A tryptophan on a loop marks one edge of this site on the UPF0102 protein AN477_22195 from Alicyclobacillus. The rest of the site is mostly one face of a helix and the strands beside it.

Target sequence: MNDRQLLGRAGEEFVERYLGSCLGWNIVSRNWRCAAGELDLVAIEHECLVIVEVRTRRGIETGRAVEAVDRKKLRQLYRVIPFFLAAFQSLSQLPLRLDVVALHIEHWTVQELTHVRNALILDLLYS

Starting design, a 78-residue minibinder: MTLLEQMQRRAVNILGSVHFALYVTEETIKDLENDKSDEYKELRKQVAKDLKEVAAILSPAYDKAHEVYSALLEAEKQ

Predicted structure:
Amino acid sequence: MNDRQLLGRAGEEFVERYLGSCLGWNIVSRNWRCAAGELDLVAIEHECLVIVEVRTRRGIETGRAVEAVDRKKLRQLYRVIPFFLAAFQSLSQLPLRLDVVALHIEHWTVQELTHVRNALILDLLYS
Amino acid sequence: MTLLEQMQRRAVNILGSVHFALYVTEETIKDLENDKSDEYKELRKQVAKDLKEVAAILSPAYDKAHEVYSALLEAEKQ
């Protein structure tokens, strides 16, 4: 596993532990894949099903654009979510939300963690 | 930035440093033990053994740093 892959997987595990252990959320799925795409993390906060997109920023990359969900990603999520709910039918009745957790990783540590709740609203700001 | 926000940023930095050190240590142990070559075989065994001791040292540090960060997140809820 090269260093880029190692940092990415370590960052995703860091976010999983943040959600599960620090926030107390119930982690439902990790790196769930289907023909239409993938979901980084899926969790339950109380009675809400939360799709969590994990974003990592390394080195010189800057800016809050890492925290935004662009239209291409939203279209992918719209295609994947129905497949997920078909596989997890007991969860299909729950309200659904999209969150982004952005990590700034530099020198092999987390410089900043930003949790954007209900990130779907950001699409309206760019239309 | 508030004092609470400053403590949170420092705590997540500390937790992240330990997390990445522990993650890389454990992945390196796996790579060394799963290598099927004869290249540096005895050295690989000794390094993997020593890295397991490093992981054992880092694990309780991770647990404590996690407790600190969680407490600071909880304090924000009032």

None of these binders was made or assayed, so all structures and outcomes are computed predictions. Each variant was built on the best design up to that point, called the template, and compared with it.

## Variant 1: Asn13→Ala

Asn13→Ala, in the binder's first helix, gave a far better predicted binder. The asparagine had formed hydrogen bonds with target Thr109 and the Val110 backbone, whereas alanine simply rested against Val110. Binder Ser17 traded its hydrogen bonds with Thr109 for one to the Val110 backbone, and binder Val12 reached target Leu113. The small side chain probably let the helix settle more comfortably against the strand. This variant became the template.

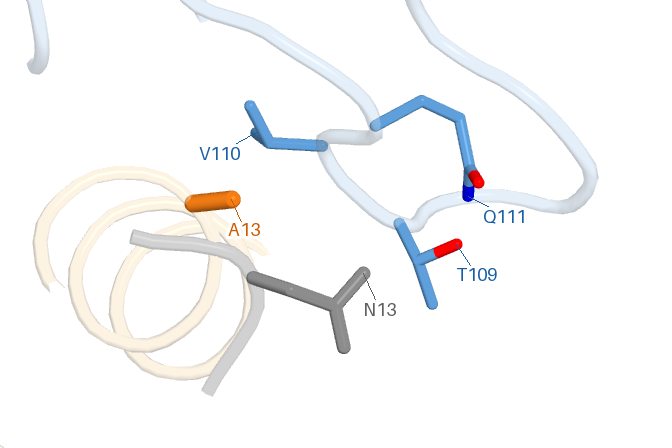
Asn13→Ala, with the old side chain in gray, the new one in orange, and target Thr109, Val110 and Gln111 in blue. Here and below, any dashes link polar atoms that lie close in one sampled model; some don't hold up in repeat predictions, and the text doesn't count them.

## Variant 2: Leu15→Glu

Leu15→Glu, also in the first helix, made the design far less likely to bind, by the model. Leucine had lain against target Phe14. The variant could not be placed reliably on the target, so the cost of burying a charge beside that ring is only a plausible explanation.

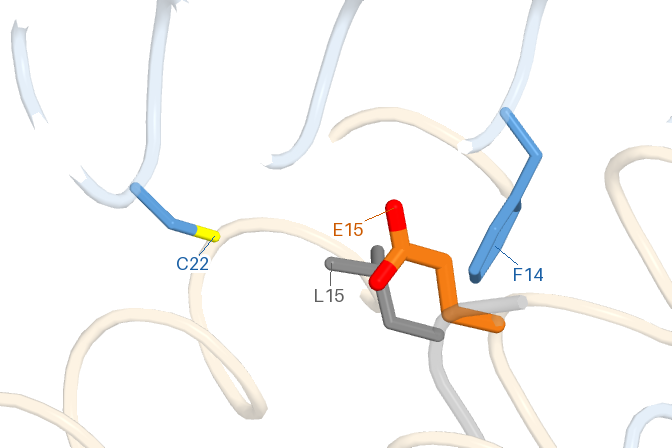
Leu15→Glu, shown with target Phe14 and Cys22.

## Variant 3: Tyr62→Trp

In the second helix, Tyr62→Trp was inferior by the score. Tyrosine had only grazed target Arg17, and the larger indole leaned on it more fully. That added contact did not explain the loss.

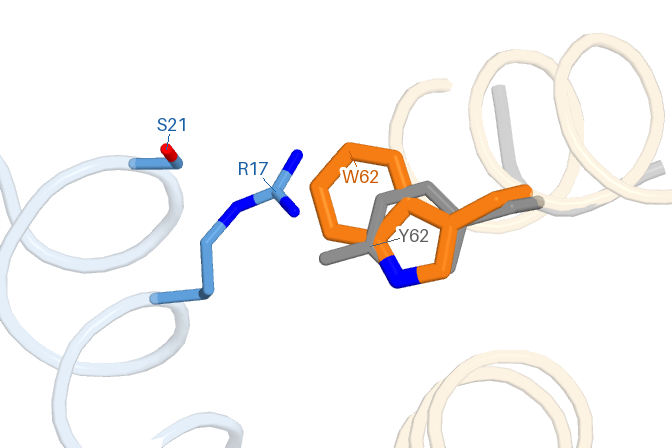
Tyr62→Trp near target Arg17 and Ser21.

## Variant 4: Arg9→Gln

Arg9→Gln in the binder's first helix was predicted to be harmless, but offered no gain and was not kept. A salt bridge with target Glu112 gave way to glancing contact with Glu112 and Leu113, suggesting that the charge pair had contributed little.

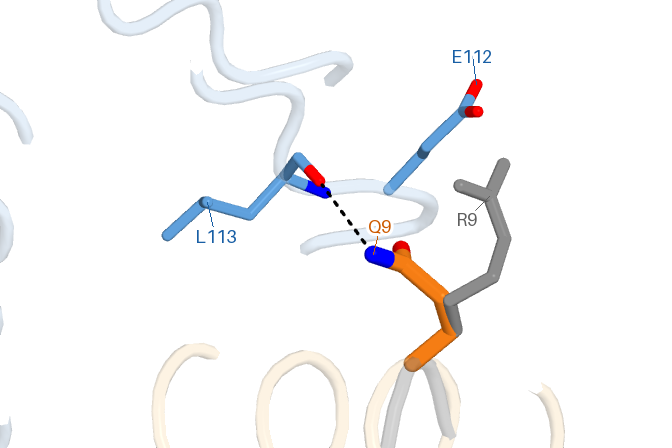
Binder Arg9→Gln beside target Glu112 and Leu113.

## Variant 5: Leu15→Val and His19→Phe

Together, Leu15→Val and His19→Phe produced a poorer predicted binder. Valine still touched target Phe14. Histidine had hydrogen-bonded to the backbone of target Ala10 and Phe14 while lying against Glu13, Phe14 and Arg17, and phenylalanine met the same residues without those bonds. This pair alone could not show which substitution was responsible.

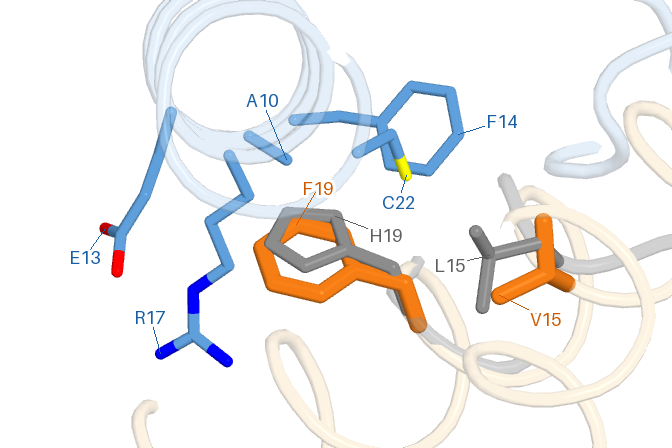
Leu15→Val and His19→Phe with target Ala10, Glu13, Phe14, Arg17 and Cys22.

## Variant 6: Tyr69→Glu

Tyr69→Glu, in the second helix, was predicted to be harmful. Glutamate kept the tyrosine's contacts with target Tyr18 and Cys22 and added a hydrogen bond to Tyr18. That bond may not have repaid the cost of stripping water from a carboxylate on a largely nonpolar patch.

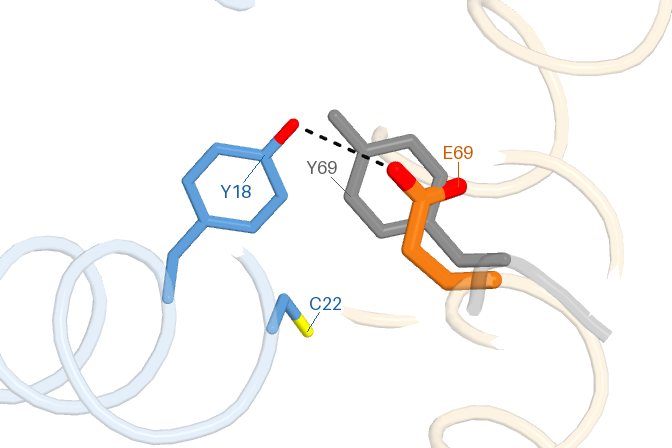
Tyr69→Glu alongside target Tyr18 and Cys22.

## Variant 7: Phe20→Ser

Phe20→Ser was far inferior by the score. From the first helix, phenylalanine had reached between the target's helix (Leu7, Ala10, Gly11) and its Leu103, Ile105 and Val110. No dependable binding arrangement emerged with serine, which was probably too small and polar for this hydrophobic groove.

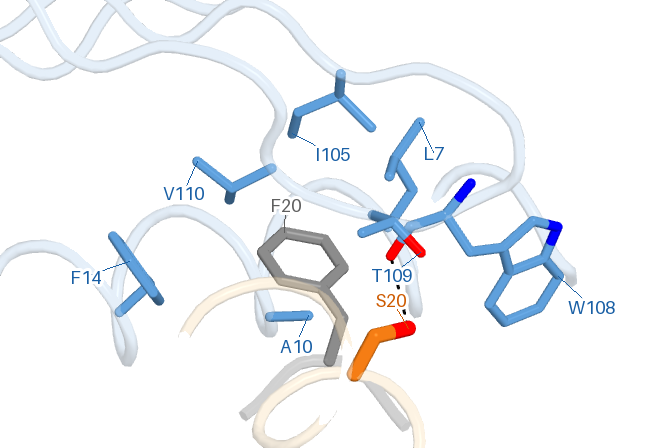
Phe20→Ser among target Leu7, Ala10, Phe14, Ile105, Trp108 and Val110.

## Variant 8: Val24→Tyr

With Val24→Tyr, the design was less likely to bind, by the model. Both side chains, one helical turn past position 20, contacted target Leu6 and the loop tryptophan, Trp108. Binder Phe20 now touched Trp108 as well, and the contacts offered no clear reason for the decline.

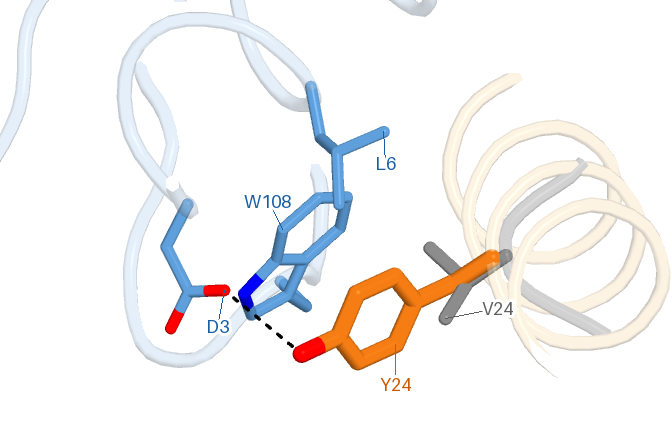
Val24→Tyr with target Asp3, Leu6 and Trp108.

## Variant 9: Ser17→Asn

Ser17→Asn in the first helix yielded a poorer predicted binder. Asparagine preserved the hydrogen bond to the target's Val110 backbone but leaned on Val110 instead of Thr109, and binder Phe20 lost touch with target Leu103. The longer side chain may have nudged the helix away from the groove.

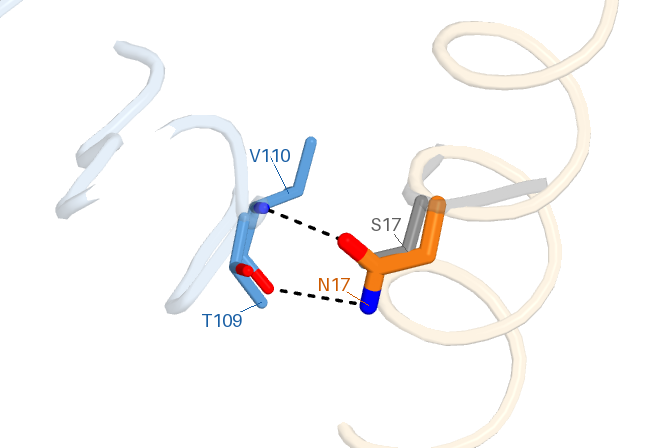
Ser17→Asn next to target Thr109 and Val110.

## Variant 10: His19→Phe

On its own, His19→Phe was predicted to be helpful. The histidine's hydrogen bonds to the target backbone disappeared, and the phenyl ring lay across target Ala10, Glu13, Phe14 and Arg17. A nonpolar ring plausibly suited this surface, since even glutamate and arginine offer hydrocarbon stems.

This became the template. It differed from variant 5 only at position 15, which traced that earlier loss to Leu15→Val. Valine's shorter reach or lower helix propensity could have been the cause.

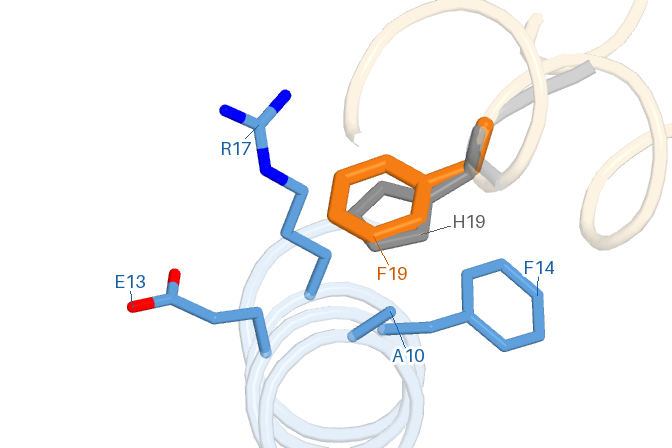
His19→Phe against target Ala10, Glu13, Phe14 and Arg17.

## Variant 11: Ser17→Trp and Phe19→Gln

Combining Ser17→Trp with Phe19→Gln gave a far poorer predicted binder. Serine had hydrogen-bonded to the target's strand and phenylalanine had covered part of its helix, but the variant had no trustworthy modelled complex. Crowding at position 17, lost nonpolar contact at 19, or both could have been to blame.

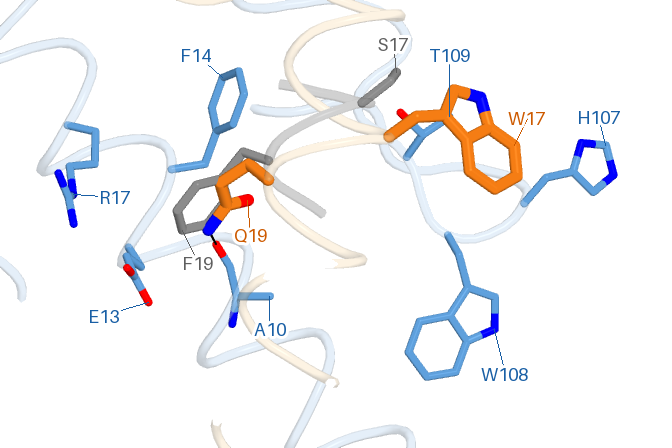
Ser17→Trp and Phe19→Gln with target Ala10, Glu13, Phe14, Arg17, His107, Trp108 and Thr109.

## Variant 12: Val24→Phe

Val24→Phe was about level with the template by the score, and valine stayed. The ring kept the contacts with target Leu6 and Trp108 and extended to Ala10. Bulk alone therefore seemed an unlikely reason for tyrosine's result here. Its hydroxyl may have mattered, although the two rings were tried on different templates.

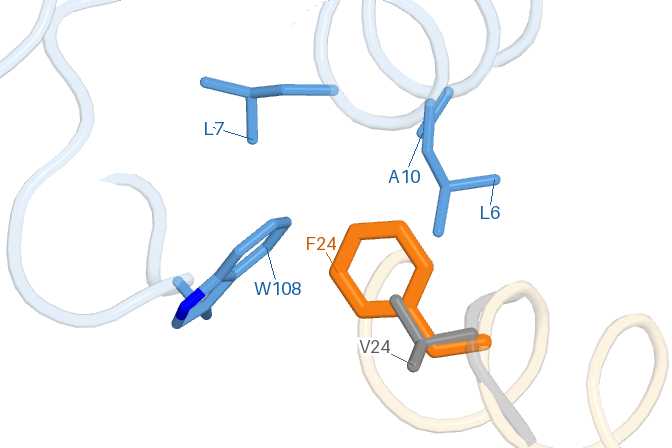
Val24→Phe near target Leu6, Leu7, Ala10 and Trp108.

## Variant 13: Val24→Ala and Glu27→Arg

The first-helix pair Val24→Ala and Glu27→Arg was predicted to be harmful. Alanine still met target Trp108 but no longer reached Leu6. Arginine touched Leu6, as glutamate had, while bringing a positive charge close to the target's Arg9. Lost packing and charge repulsion were both reasonable causes, and they could not be separated.

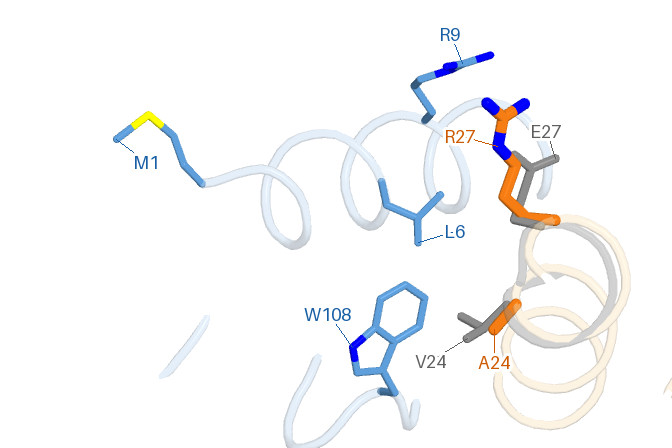
Val24→Ala and Glu27→Arg with target Met1, Leu6, Arg9 and Trp108.

## Variant 14: Arg9→Lys and Phe20→Ile

Arg9→Lys with Phe20→Ile made the design more likely to bind, by the model. Lysine formed a salt bridge with target Glu112, which the binder's arginine had only brushed in this template. Isoleucine retained target Ile105 and Val110 but gave up Leu7, Ala10, Gly11 and Leu103. An aromatic ring was evidently not required at position 20, though neither substitution could be credited separately. Both were carried into the new template.

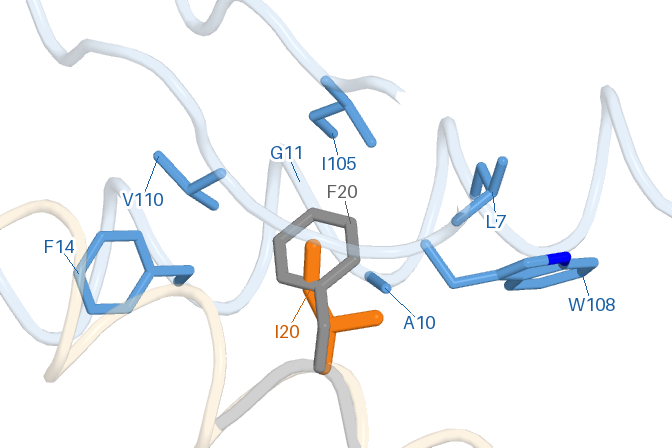
Phe20→Ile among target Leu7, Ala10, Gly11, Phe14, Ile105, Trp108 and Val110.

## Variant 15: Phe19→Ile

Phe19→Ile was inferior by the score. Isoleucine met the same target residues, Glu13, Phe14 and Arg17, but binder Leu15 lost its contact with Phe14. A flat ring may have fitted this helix face better than a branched chain did.

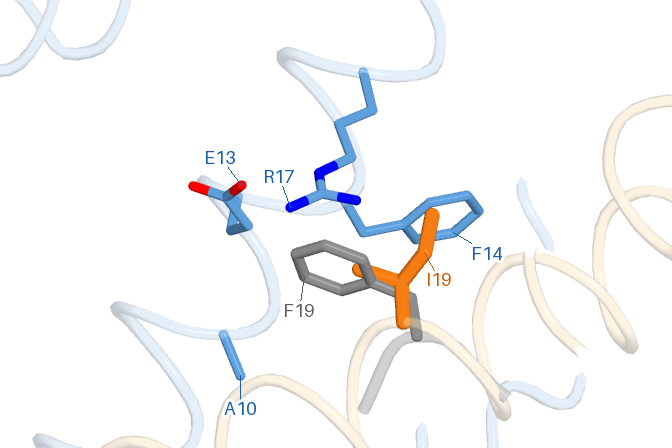
Phe19→Ile beside target Ala10, Glu13, Phe14 and Arg17.

## Variant 16: Glu27→Asp

Glu27→Asp left the design about as likely to bind, by the model, and was not adopted. The shorter acid stayed against target Leu6 but lacked glutamate's salt bridge with target Arg9, so that bridge appeared dispensable.

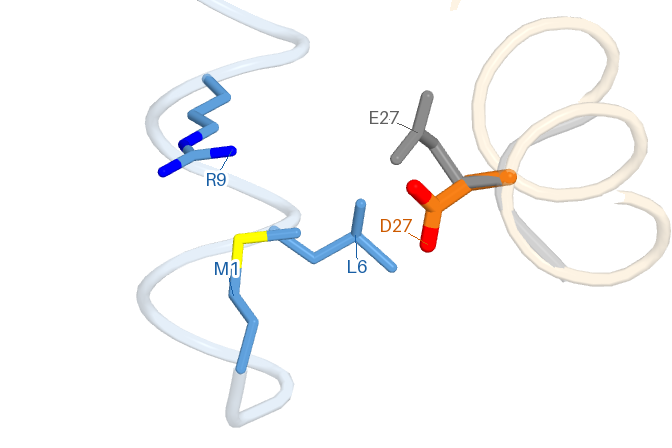
Glu27→Asp with target Met1, Leu6 and Arg9.

## Variant 17: Val12→Ile

Val12→Ile in the first helix gave a comparable predicted binder. Isoleucine kept valine's contact with target Leu113 and also reached Phe14. The extra carbon was accommodated without evident benefit, and the template was unchanged.

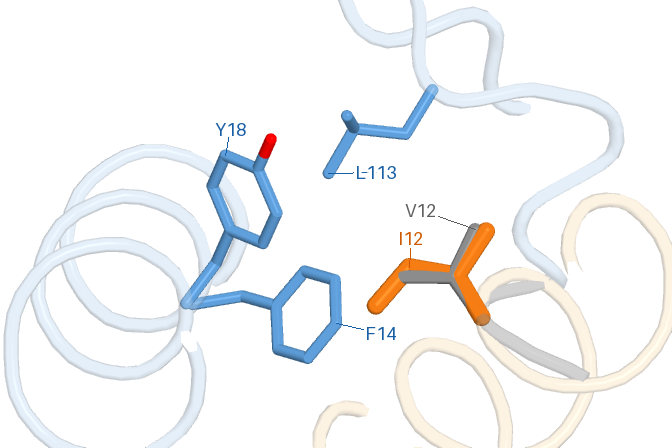
Val12→Ile near target Phe14, Tyr18 and Leu113.

## Variant 18: Glu27→Asp and Tyr69→Phe

Glu27→Asp plus Tyr69→Phe was predicted to be harmless but no improvement, and neither was kept. Aspartate again lost the bridge to target Arg9, while phenylalanine sat on target Tyr18 and Cys22 just as tyrosine had. Read alongside Tyr69→Glu, this suggested that the ring mattered more than its hydroxyl.

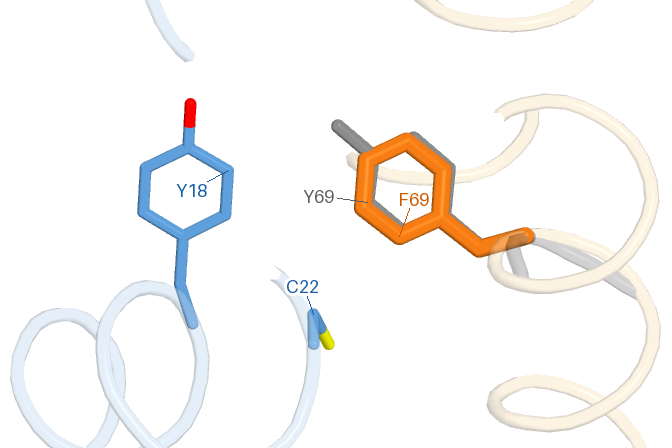
Tyr69→Phe alongside target Tyr18 and Cys22.

## The best design and what the target wants

Variant 14 was the best overall, and a far better predicted binder than the starting design, with a confidently modelled interface. It carried Arg9→Lys, Asn13→Ala, His19→Phe and Phe20→Ile.

Final sequence: MTLLEQMQKRAVAILGSVFIALYVTEETIKDLENDKSDEYKELRKQVAKDLKEVAAILSPAYDKAHEVYSALLEAEKQ

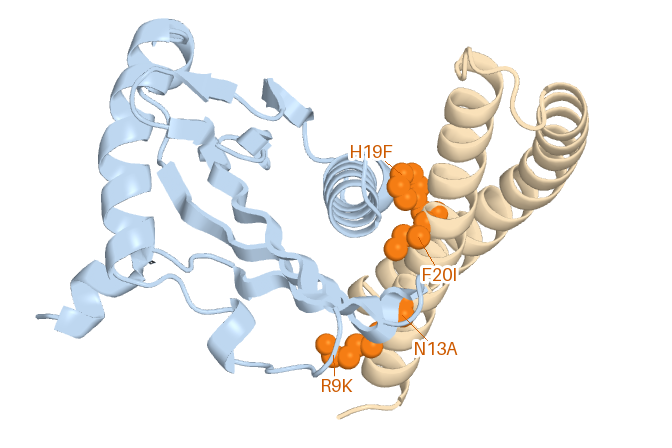
The whole final complex, with the target in pale blue, the binder in pale orange and the side chains that differ from the start as orange spheres.

The predictions favored a first helix with small residues facing the target's strand: alanine at 13 against Val110, and serine at 17 hydrogen-bonding to that residue's backbone. Beside them they favored larger nonpolar residues: leucine at 15 on target Phe14, phenylalanine at 19 across Glu13, Phe14 and Arg17, and isoleucine or phenylalanine at 20 against Ile105 and Val110.

Further out, valine or phenylalanine at binder position 24 suited target Leu6 and Trp108, and an aromatic ring at 69 suited Tyr18 and Cys22. Lysine at 9 and an acid at 27 complemented the nearby target charges, although losing a salt bridge at either position made little difference.

The predictions argued against glutamate at 15 or 69, serine at 20, valine at 15, asparagine at 13 or 17, isoleucine at 19, tyrosine at 24 and tryptophan at 62. Overall, they favored well-fitted nonpolar side chains over added bulk or extra hydrogen bonds.